The target is an eRF1 domain-containing protein from Mesangiospermae.

Target sequence: MEIDQDSGKFFYGLNDTMNALEMGAIKILIIWEDLDMNRFVLKNSKTNGIVIKILNKEEEADKQNFEDLTNSADLEIQERMTLVEWLLDEYKKFGCSLEIVTDKSHEGSQFCEGFGGIGGILRYQLDVGLLDEDYSE

Starting nanobody sequence (numbered sequentially, not by an antibody scheme): EVQLVESGGGQVETGGSLRLSCQASGSIDDILKMAWFRQRPGKEREFVATIGTISGIATYGSSVKGRFTISRDNAKSTVYLQMNSLKPEDTAVYYCYAVVLGGDSWGQGTQVTVSS

The predicted pose of the binder on its target:
Amino acid sequence: MEIDQDSGKFFYGLNDTMNALEMGAIKILIIWEDLDMNRFVLKNSKTNGIVIKILNKEEEADKQNFEDLTNSADLEIQERMTLVEWLLDEYKKFGCSLEIVTDKSHEGSQFCEGFGGIGGILRYQLDVGLLDEDYSE
Amino acid sequence: EVQLVESGGGQVETGGSLRLSCQASGSIDDILKMAWFRQRPGKEREFVATIGTISGIATYGSSVKGRFTISRDNAKSTVYLQMNSLKPEDTAVYYCYAVVLGGDSWGQGTQVTVSS
């Protein structure tokens, strides 16, 4: 695990990682092979619109995550796959390299337990505040 | 290359609603995130809302949170901004914005005018 290199800023957590990925800001994406996250492509039964959610097993069991709370429409599952499998297929679109970590080594176990099994190294210090007013440096 | 075309702007009274649309064309598979910005008279362009094409996570500027909703329709390559409880301070040119790898793309803008 090359987390402490000076060329980029380390970060972790699902929301920060997905935001950075969608900004094209990740140099190295680091993921635990057994990360408990599924990506759902859902279809709103009333509007036919597509809704994407990333849920762990506990959140997946909460039926409210499969309803549109504004109109009580069911959200019908169109696709379901682990986030790891989806990112293995798609990571090149985001311009990053991908590092898969197991919890079989001491370093991997620390990443999975200490950092939640998802994170990365920023490509460069970008001003992400342009797309998120809560972010500041 | 990605081209963005906004529509749905217009004039509305305080408390009213408008729905903006942004249709993307071109290399739409290269889009990582879509957003709405606005430029109020005499002000710099400011963030309004964004939605991730991959995660589906939406984020809002503090001045519009709770009143505006961003959504998307993947089948039509379209992003929407539902604007409710409009105030005169929301009067602005609203721009669609897309993050693509290695760059960005802006729409031409659509005028929203909220009269008192």

All structures and binding effects described here are computed predictions rather than measurements.

Q: What happens when the binder's leucine 32, in CDR1, is mutated to isoleucine?

A: Predicted affinity is much lower than for the starting design, which remains the current lead. Leu32 rests against the target's Glu22, Lys93 and Phe94, whereas the variant cannot be placed reliably on the target. The two side chains are equal in size, so the site is probably sensitive to shape, with isoleucine branching closer to the backbone.

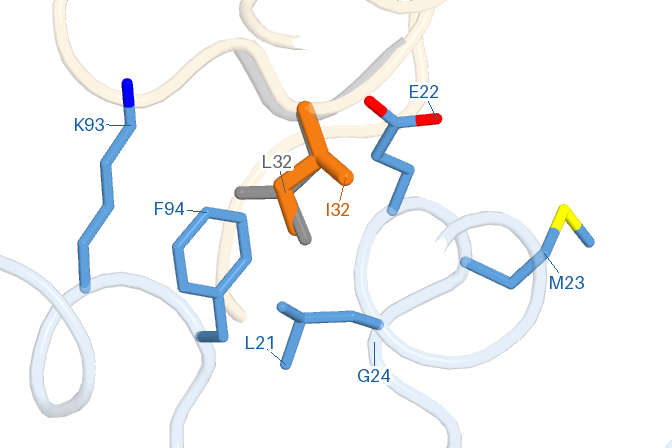
Leucine 32 to isoleucine, overlaid on the earlier pose, with the old side chain in gray, the new one in orange and target residues including Glu22, Lys93 and Phe94 in blue. Only one of the repeated predictions is pictured each time, with dashes for its possible hydrogen bonds; the discussion ignores those that don't recur across predictions.

Q: How does a variant fare with isoleucine 31 to leucine and lysine 33 to glycine in CDR1, isoleucine 57 to histidine in CDR2, and valine 99 to tyrosine in CDR3?

A: It is predicted to weaken binding. In the current lead, Lys33 hydrogen-bonds to the target's Asn19 and lies against Glu22, while Val99 meets the target's Met23. Ile31 and Ile57 only graze the surface. Glycine removes the lysine side chain and tyrosine may crowd Met23, but the variant has no dependable bound model, and no single mutation can be blamed.

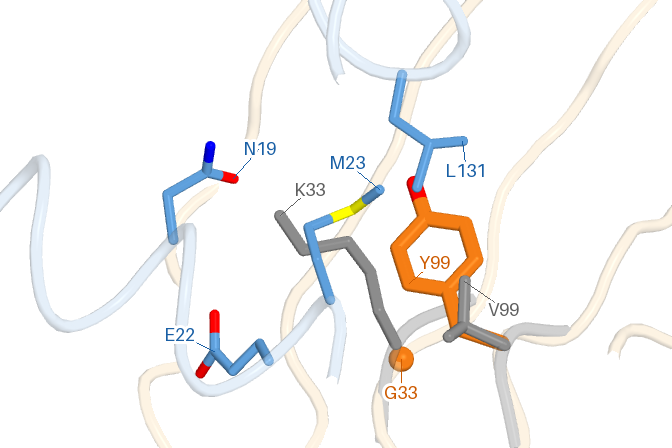
Valine 99 to tyrosine and lysine 33 to glycine, overlaid on the earlier pose near target Asn19, Glu22, Met23 and Leu131.

Q: What is the effect of serine 55 to leucine, in CDR2?

A: The mutation is predicted to impair binding. Ser55 sits against the target's Met18 and hydrogen-bonds to Glu22 through both side chain and backbone. With leucine, the binding orientation is uncertain. Loss of the hydroxyl that pairs with the glutamate is a plausible cause, and added bulk may contribute.

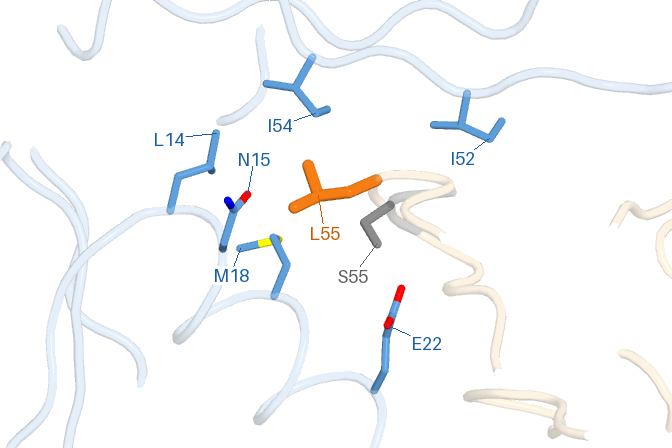
Serine 55 to leucine, with target Asn15, Met18, Glu22 and Ile52.

Q: What about serine 55 to aspartate?

A: This is predicted to be strongly deleterious, and no convincing complex emerges. Aspartate is small and polar, but its charged side chain cannot donate a hydrogen bond as serine does. It would also put a negative charge beside the target's Glu22, probably turning an attraction into a repulsion.

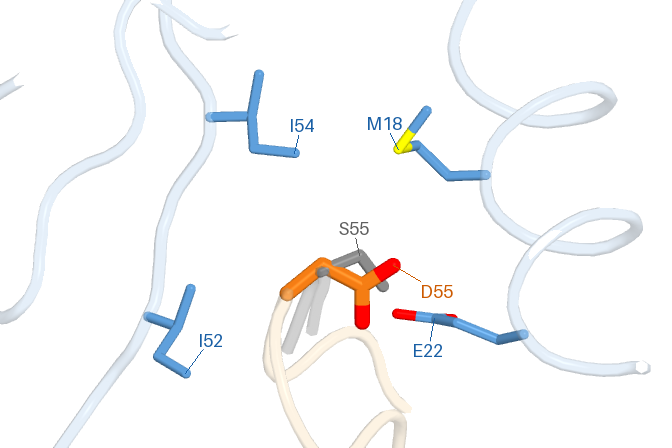
Serine 55 to aspartate, overlaid on the earlier pose near target Met18, Glu22 and Ile52.

Q: What follows from combining aspartate 30 to glutamate in CDR1, threonine 50 to tryptophan in CDR2, and tyrosine 97 to methionine and leucine 101 to glutamate in CDR3?

A: Predicted affinity is lower. In the current lead, Tyr97 contacts the target's Leu131, and Leu101 covers the target's Phe94 and Gly95. Asp30 and Thr50 make only marginal contact. A charge at 101 seems poorly suited to a nonpolar patch, although the variant's placement is unresolved and the other mutations could matter as much.

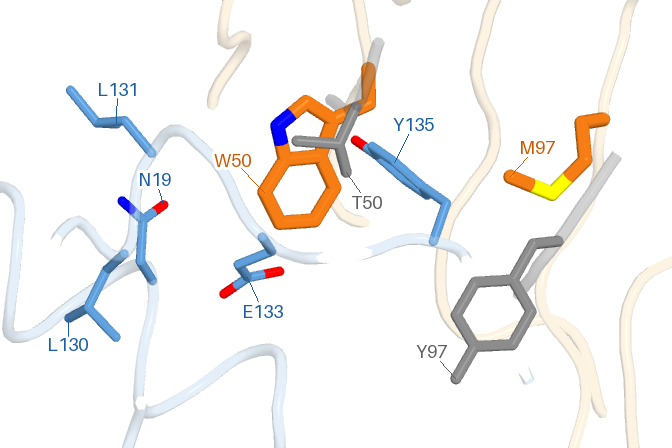
Threonine 50 to tryptophan and tyrosine 97 to methionine, with target Asn19, Leu130, Leu131 and Tyr135.

Q: How does the binder respond to aspartate 29 to serine in CDR1, together with threonine 53 to valine, isoleucine 54 to leucine and glycine 56 to phenylalanine in CDR2?

A: The set is predicted to weaken binding greatly. Of the four original residues, only the binder's Ile54 is closely engaged: it nestles against the target's Glu22, Trp86 and Phe94 and makes backbone hydrogen bonds to Glu22 and Arg39. Reshaping it may spoil that fit, but the variant yields no trustworthy pose and the four effects cannot be separated.

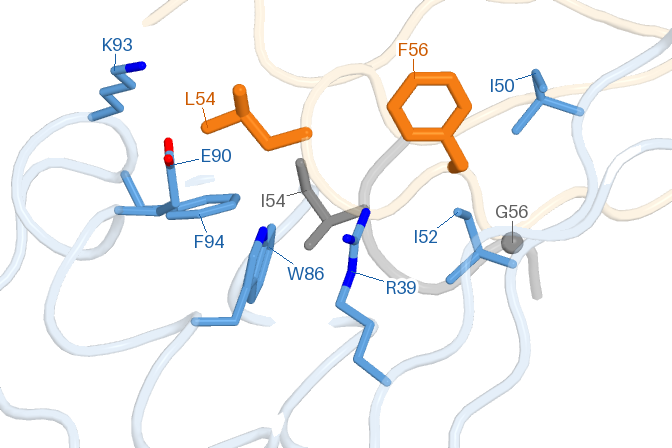
Isoleucine 54 to leucine and glycine 56 to phenylalanine, with target Arg39, Ile52, Trp86 and Phe94.

Q: What does serine 55 to glycine do?

A: It is predicted to be deleterious, and the bound arrangement becomes unclear. Glycine could keep a backbone hydrogen bond, but it offers no hydroxyl to the target's Glu22 and no side chain to Met18. It may also loosen the loop. Excess bulk therefore seems insufficient to explain the results at this position.

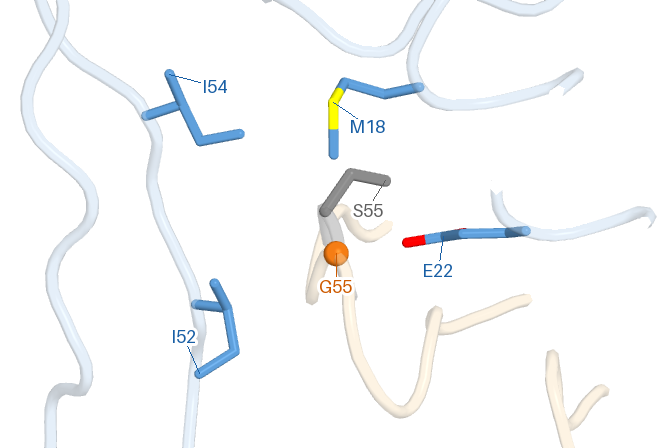
Serine 55 to glycine, with target Met18, Glu22 and Ile52.

Q: What is the outcome of isoleucine 31 to asparagine, threonine 50 to isoleucine, isoleucine 54 to methionine and leucine 101 to aspartate, spread across the three CDRs?

A: Predicted affinity is far lower, so the starting design is still the current lead. The variant has no well-defined position on the target. Flexible methionine may fit the target's Trp86 and Phe94 less snugly than isoleucine, and aspartate would bring charge to the patch at Phe94 and Gly95. Binder positions 31 and 50 are peripheral, though their mutations cannot be ruled out as causes.

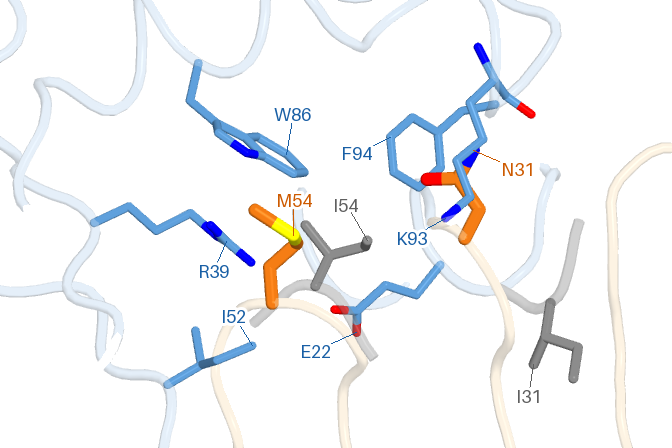
Isoleucine 54 to methionine and isoleucine 31 to asparagine, overlaid on the earlier pose near target Glu22, Trp86, Lys93 and Phe94.

Q: What happens with glycine 56 to tryptophan, in CDR2?

A: The mutation is predicted to strengthen binding greatly, and this variant becomes the current lead. Gly56 only brushes the target's Glu22 and Ile52, whereas Trp56 lays its large ring against Ile52, on a target strand. Burying that hydrophobic surface is a likely source of the gain.

The binder also shifts. Its Ile54 gains contact with the target's Glu90 and Lys93 while losing its packing and backbone hydrogen bond with Glu22. Ser55 gains a backbone hydrogen bond to the target's Arg39, and Lys33 loses its bond to the target's Asn19. Some of the benefit may come from this rearrangement.

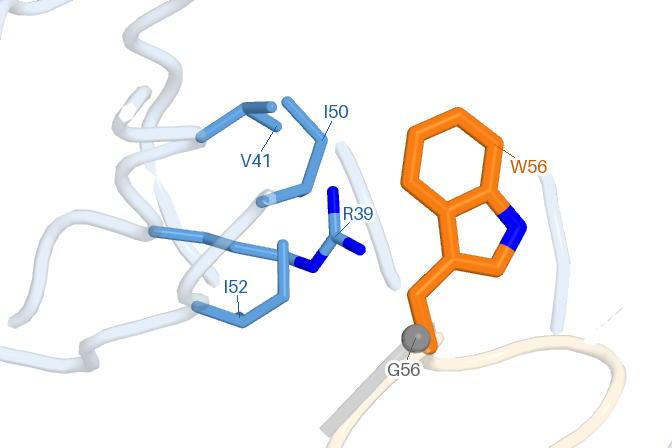
Glycine 56 to tryptophan, with the old binder overlaid on the new pose near target Arg39, Val41, Ile50 and Ile52.

Q: With Trp56 in place, what comes of serine 55 to arginine, isoleucine 57 to leucine and threonine 59 to aspartate in CDR2, plus leucine 101 to aspartate in CDR3?

A: Together they are predicted to impair binding severely. Ser55 engages the target's Glu22, Arg39 and Trp86, but Arg55 reaches elsewhere, hydrogen-bonding to the target's Asn15 and Asn19 and touching its Met18 and Ile54. Leu57 lacks the contacts of Ile57 with the target's Ile52 and Tyr135, Asp59 has no lasting partner, and Asp101 only skims the surface around Gly95.

As the binder moves, it picks up some contacts, but its Ile54 leaves the target's Glu90 and Lys93, and its Lys65 loses a salt bridge to the target's Glu137. The new interactions apparently do not make up for those displaced.

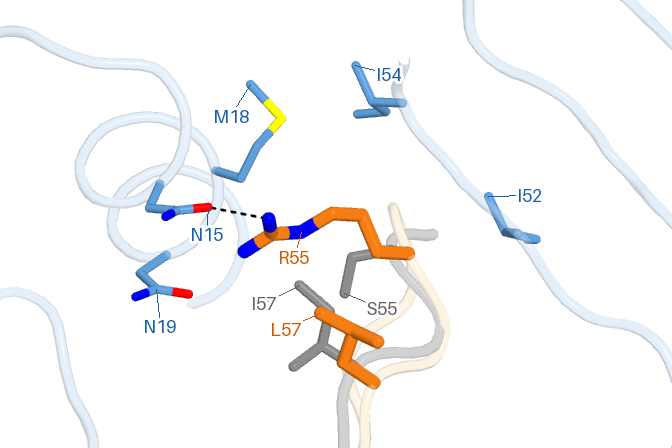
Serine 55 to arginine and isoleucine 57 to leucine, with the old binder overlaid on the new pose near target Asn15, Met18, Asn19 and Ile52.

Q: How does serine 55 to glycine fare now that its neighbor is Trp56?

A: Predicted affinity is much lower than for the current lead. Here Ser55 hydrogen-bonds to the target's Glu22, makes a backbone bond to Arg39 and touches Trp86, while the glycine variant cannot be positioned with confidence. Trp56 does not appear to make the serine side chain dispensable.

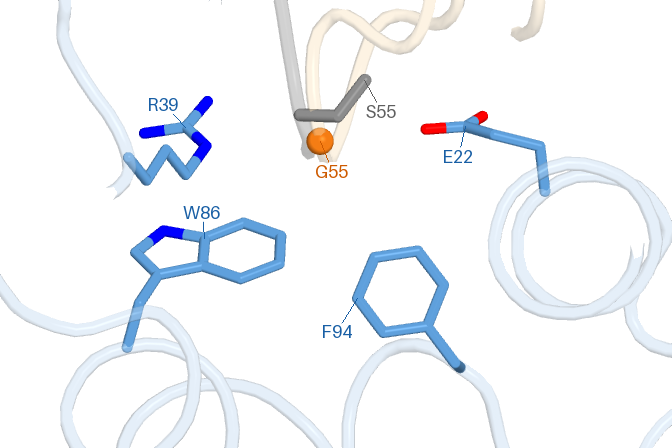
Serine 55 to glycine, with target Glu22, Arg39, Trp86 and Phe94.

Q: What is the effect of threonine 53 to isoleucine, in CDR2?

A: It is predicted to be beneficial, and Ile53 joins Trp56 in the current lead. Neither threonine nor isoleucine touches the target consistently here, so the contacts do not explain the gain. An effect on the loop's own packing is one possibility.

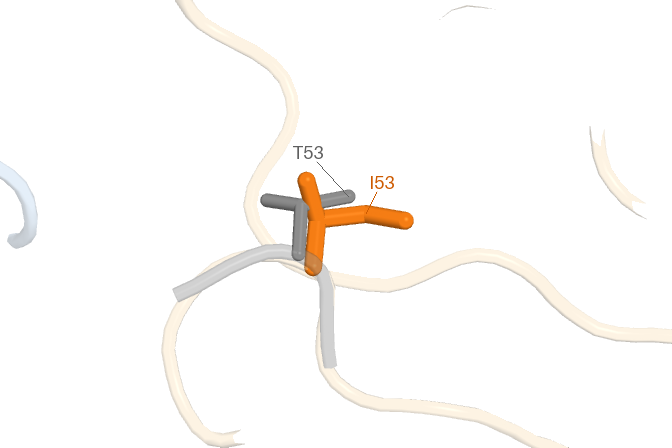
Threonine 53 to isoleucine, with no target residue near enough to be drawn.

Q: What results from serine 55 to threonine and alanine 58 to isoleucine in CDR2, with valine 100 to alanine and aspartate 104 to glutamate in CDR3?

A: The combination is predicted to improve binding, and all four mutations pass into the current lead. Thr55 keeps the hydrogen bond to the target's Glu22, the backbone bond to Arg39 and the contact with Trp86, and adds packing against Glu22 and Phe94. The pose adjusts, so that the binder's Leu101 moves from the target's Gly95 to Phe94 and the binder's Ile54 parts from Glu90.

Threonine retains the hydroxyl while adding a methyl group, which makes it an appealing explanation. The other three positions have no stable target contact before or after, but they could act indirectly, so the credit belongs to the set.

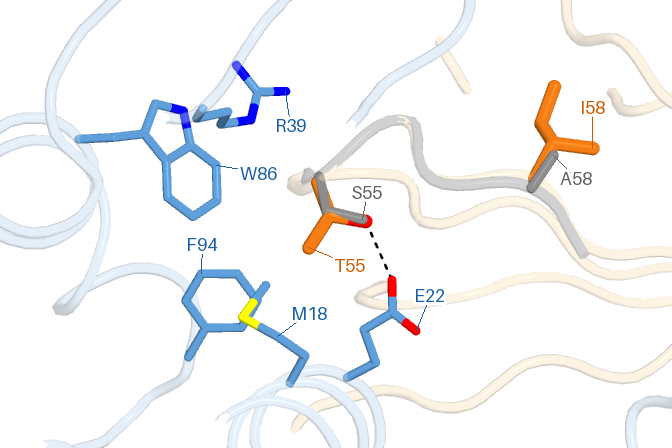
Serine 55 to threonine and alanine 58 to isoleucine, with target Met18, Glu22, Arg39, Trp86 and Phe94.

Q: What does threonine 55 to methionine do?

A: It is predicted to weaken binding, so Thr55 stays. Met55 preserves the backbone bond to the target's Arg39 and the packing against Glu22, Trp86 and Phe94, and it also reaches Met18 and Leu21. However, the hydrogen bond to Glu22 disappears, which suggests that this bond is worth more than the extra nonpolar contact.

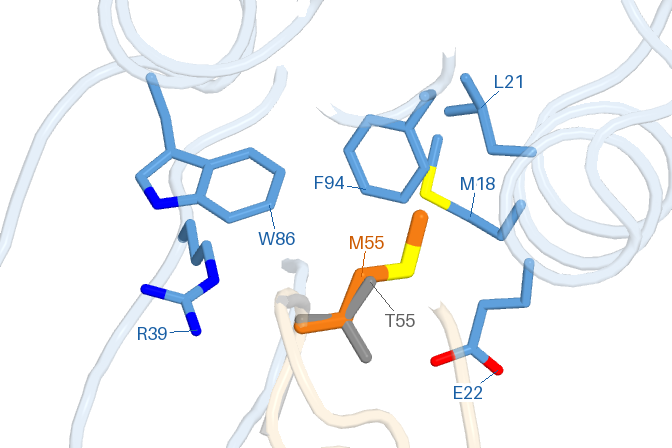
Threonine 55 to methionine, with target Met18, Leu21, Glu22, Arg39, Trp86 and Phe94.

Q: How does a variant fare with lysine 33 to phenylalanine, threonine 55 to glutamate, threonine 59 to asparagine and valine 99 to asparagine, across all three CDRs?

A: These mutations are predicted to be highly deleterious, leaving no reliable model of the complex. Lys33 and Thr55 both contact the target's Glu22, so the variant removes a positive charge and adds a negative one near that acid. This echoes the aspartate result at 55, without isolating the cause. Asn99 would also be a more polar partner than valine for the target's Met23, while Thr59 has no persistent contact to lose.

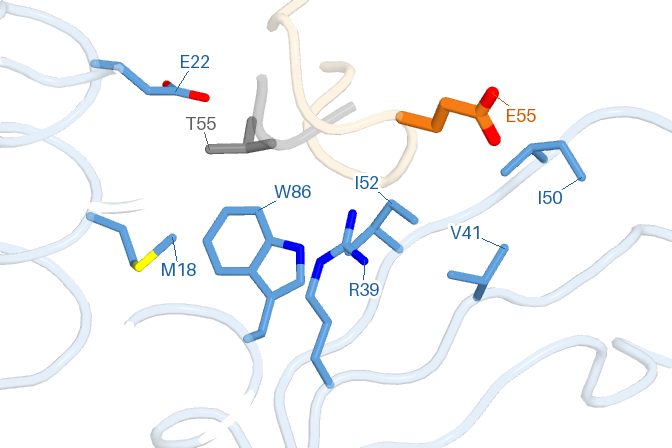
Threonine 55 to glutamate, overlaid on the earlier pose near target Met18, Glu22, Arg39 and Trp86.

Q: What happens with isoleucine 54 to valine, threonine 55 to valine and isoleucine 57 to tyrosine in CDR2, plus leucine 101 to serine in CDR3?

A: Predicted affinity is far lower, and the current lead is unchanged. Val55 mimics threonine's shape but cannot hydrogen-bond through its side chain to the target's Glu22. Smaller residues at binder positions 54 and 101 would cover less of the target's Phe94, and Tyr57 may fit the target's Ile52 differently. Any of these could contribute, and the variant's pose is too uncertain to say more.

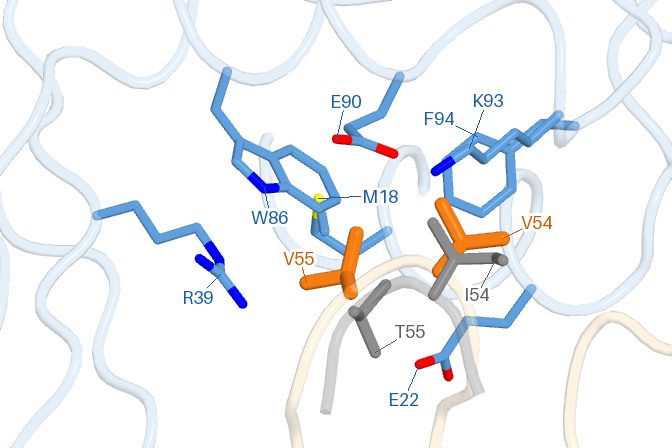
Threonine 55 to valine and isoleucine 54 to valine, overlaid on the earlier pose near target Glu22, Arg39, Trp86, Lys93 and Phe94.

The best design overall carries threonine 53 to isoleucine, serine 55 to threonine, glycine 56 to tryptophan, alanine 58 to isoleucine, valine 100 to alanine and aspartate 104 to glutamate. Its predicted affinity is much higher than that of the starting design, and its interface is modelled with confidence.

Final sequence: EVQLVESGGGQVETGGSLRLSCQASGSIDDILKMAWFRQRPGKEREFVATIGIITWIITYGSSVKGRFTISRDNAKSTVYLQMNSLKPEDTAVYYCYAVALGGESWGQGTQVTVSS

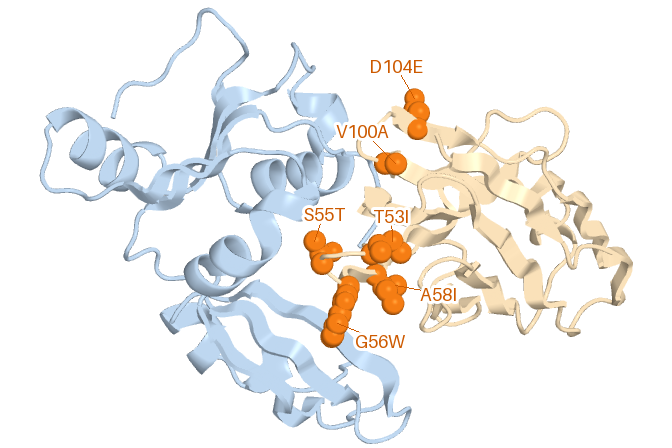
The whole final complex, with the target in pale blue, the binder in pale orange and side chains that differ from the start as orange spheres.

For this target, the predictions favor an interface centered on CDR2. Binder position 55 does best with a small hydroxyl side chain, threonine or serine, that hydrogen-bonds to the target's Glu22 alongside a backbone bond to Arg39. Hydrophobic residues flank it: Ile54 against the target's Trp86, Lys93 and Phe94, a large Trp56 over the target's Val41 and Ile52, and Ile57 also on Ile52. From the other loops, Leu32 and Leu101 supply aliphatic cover for the target's Phe94, Leu32 and Lys33 lie against its Glu22, and Val99 meets its Met23. Isoleucine is favored at 53 despite making no steady contact.

The predictions disfavor isoleucine at 32 and any tested replacement at 55 that lacks the hydroxyl, whether glycine, an acid or a larger nonpolar residue. Replacing the binder's Ile54, Lys33, Ile57 or Val99, or making position 101 polar or acidic, also looks unfavorable, although that evidence comes only from variants with several mutations.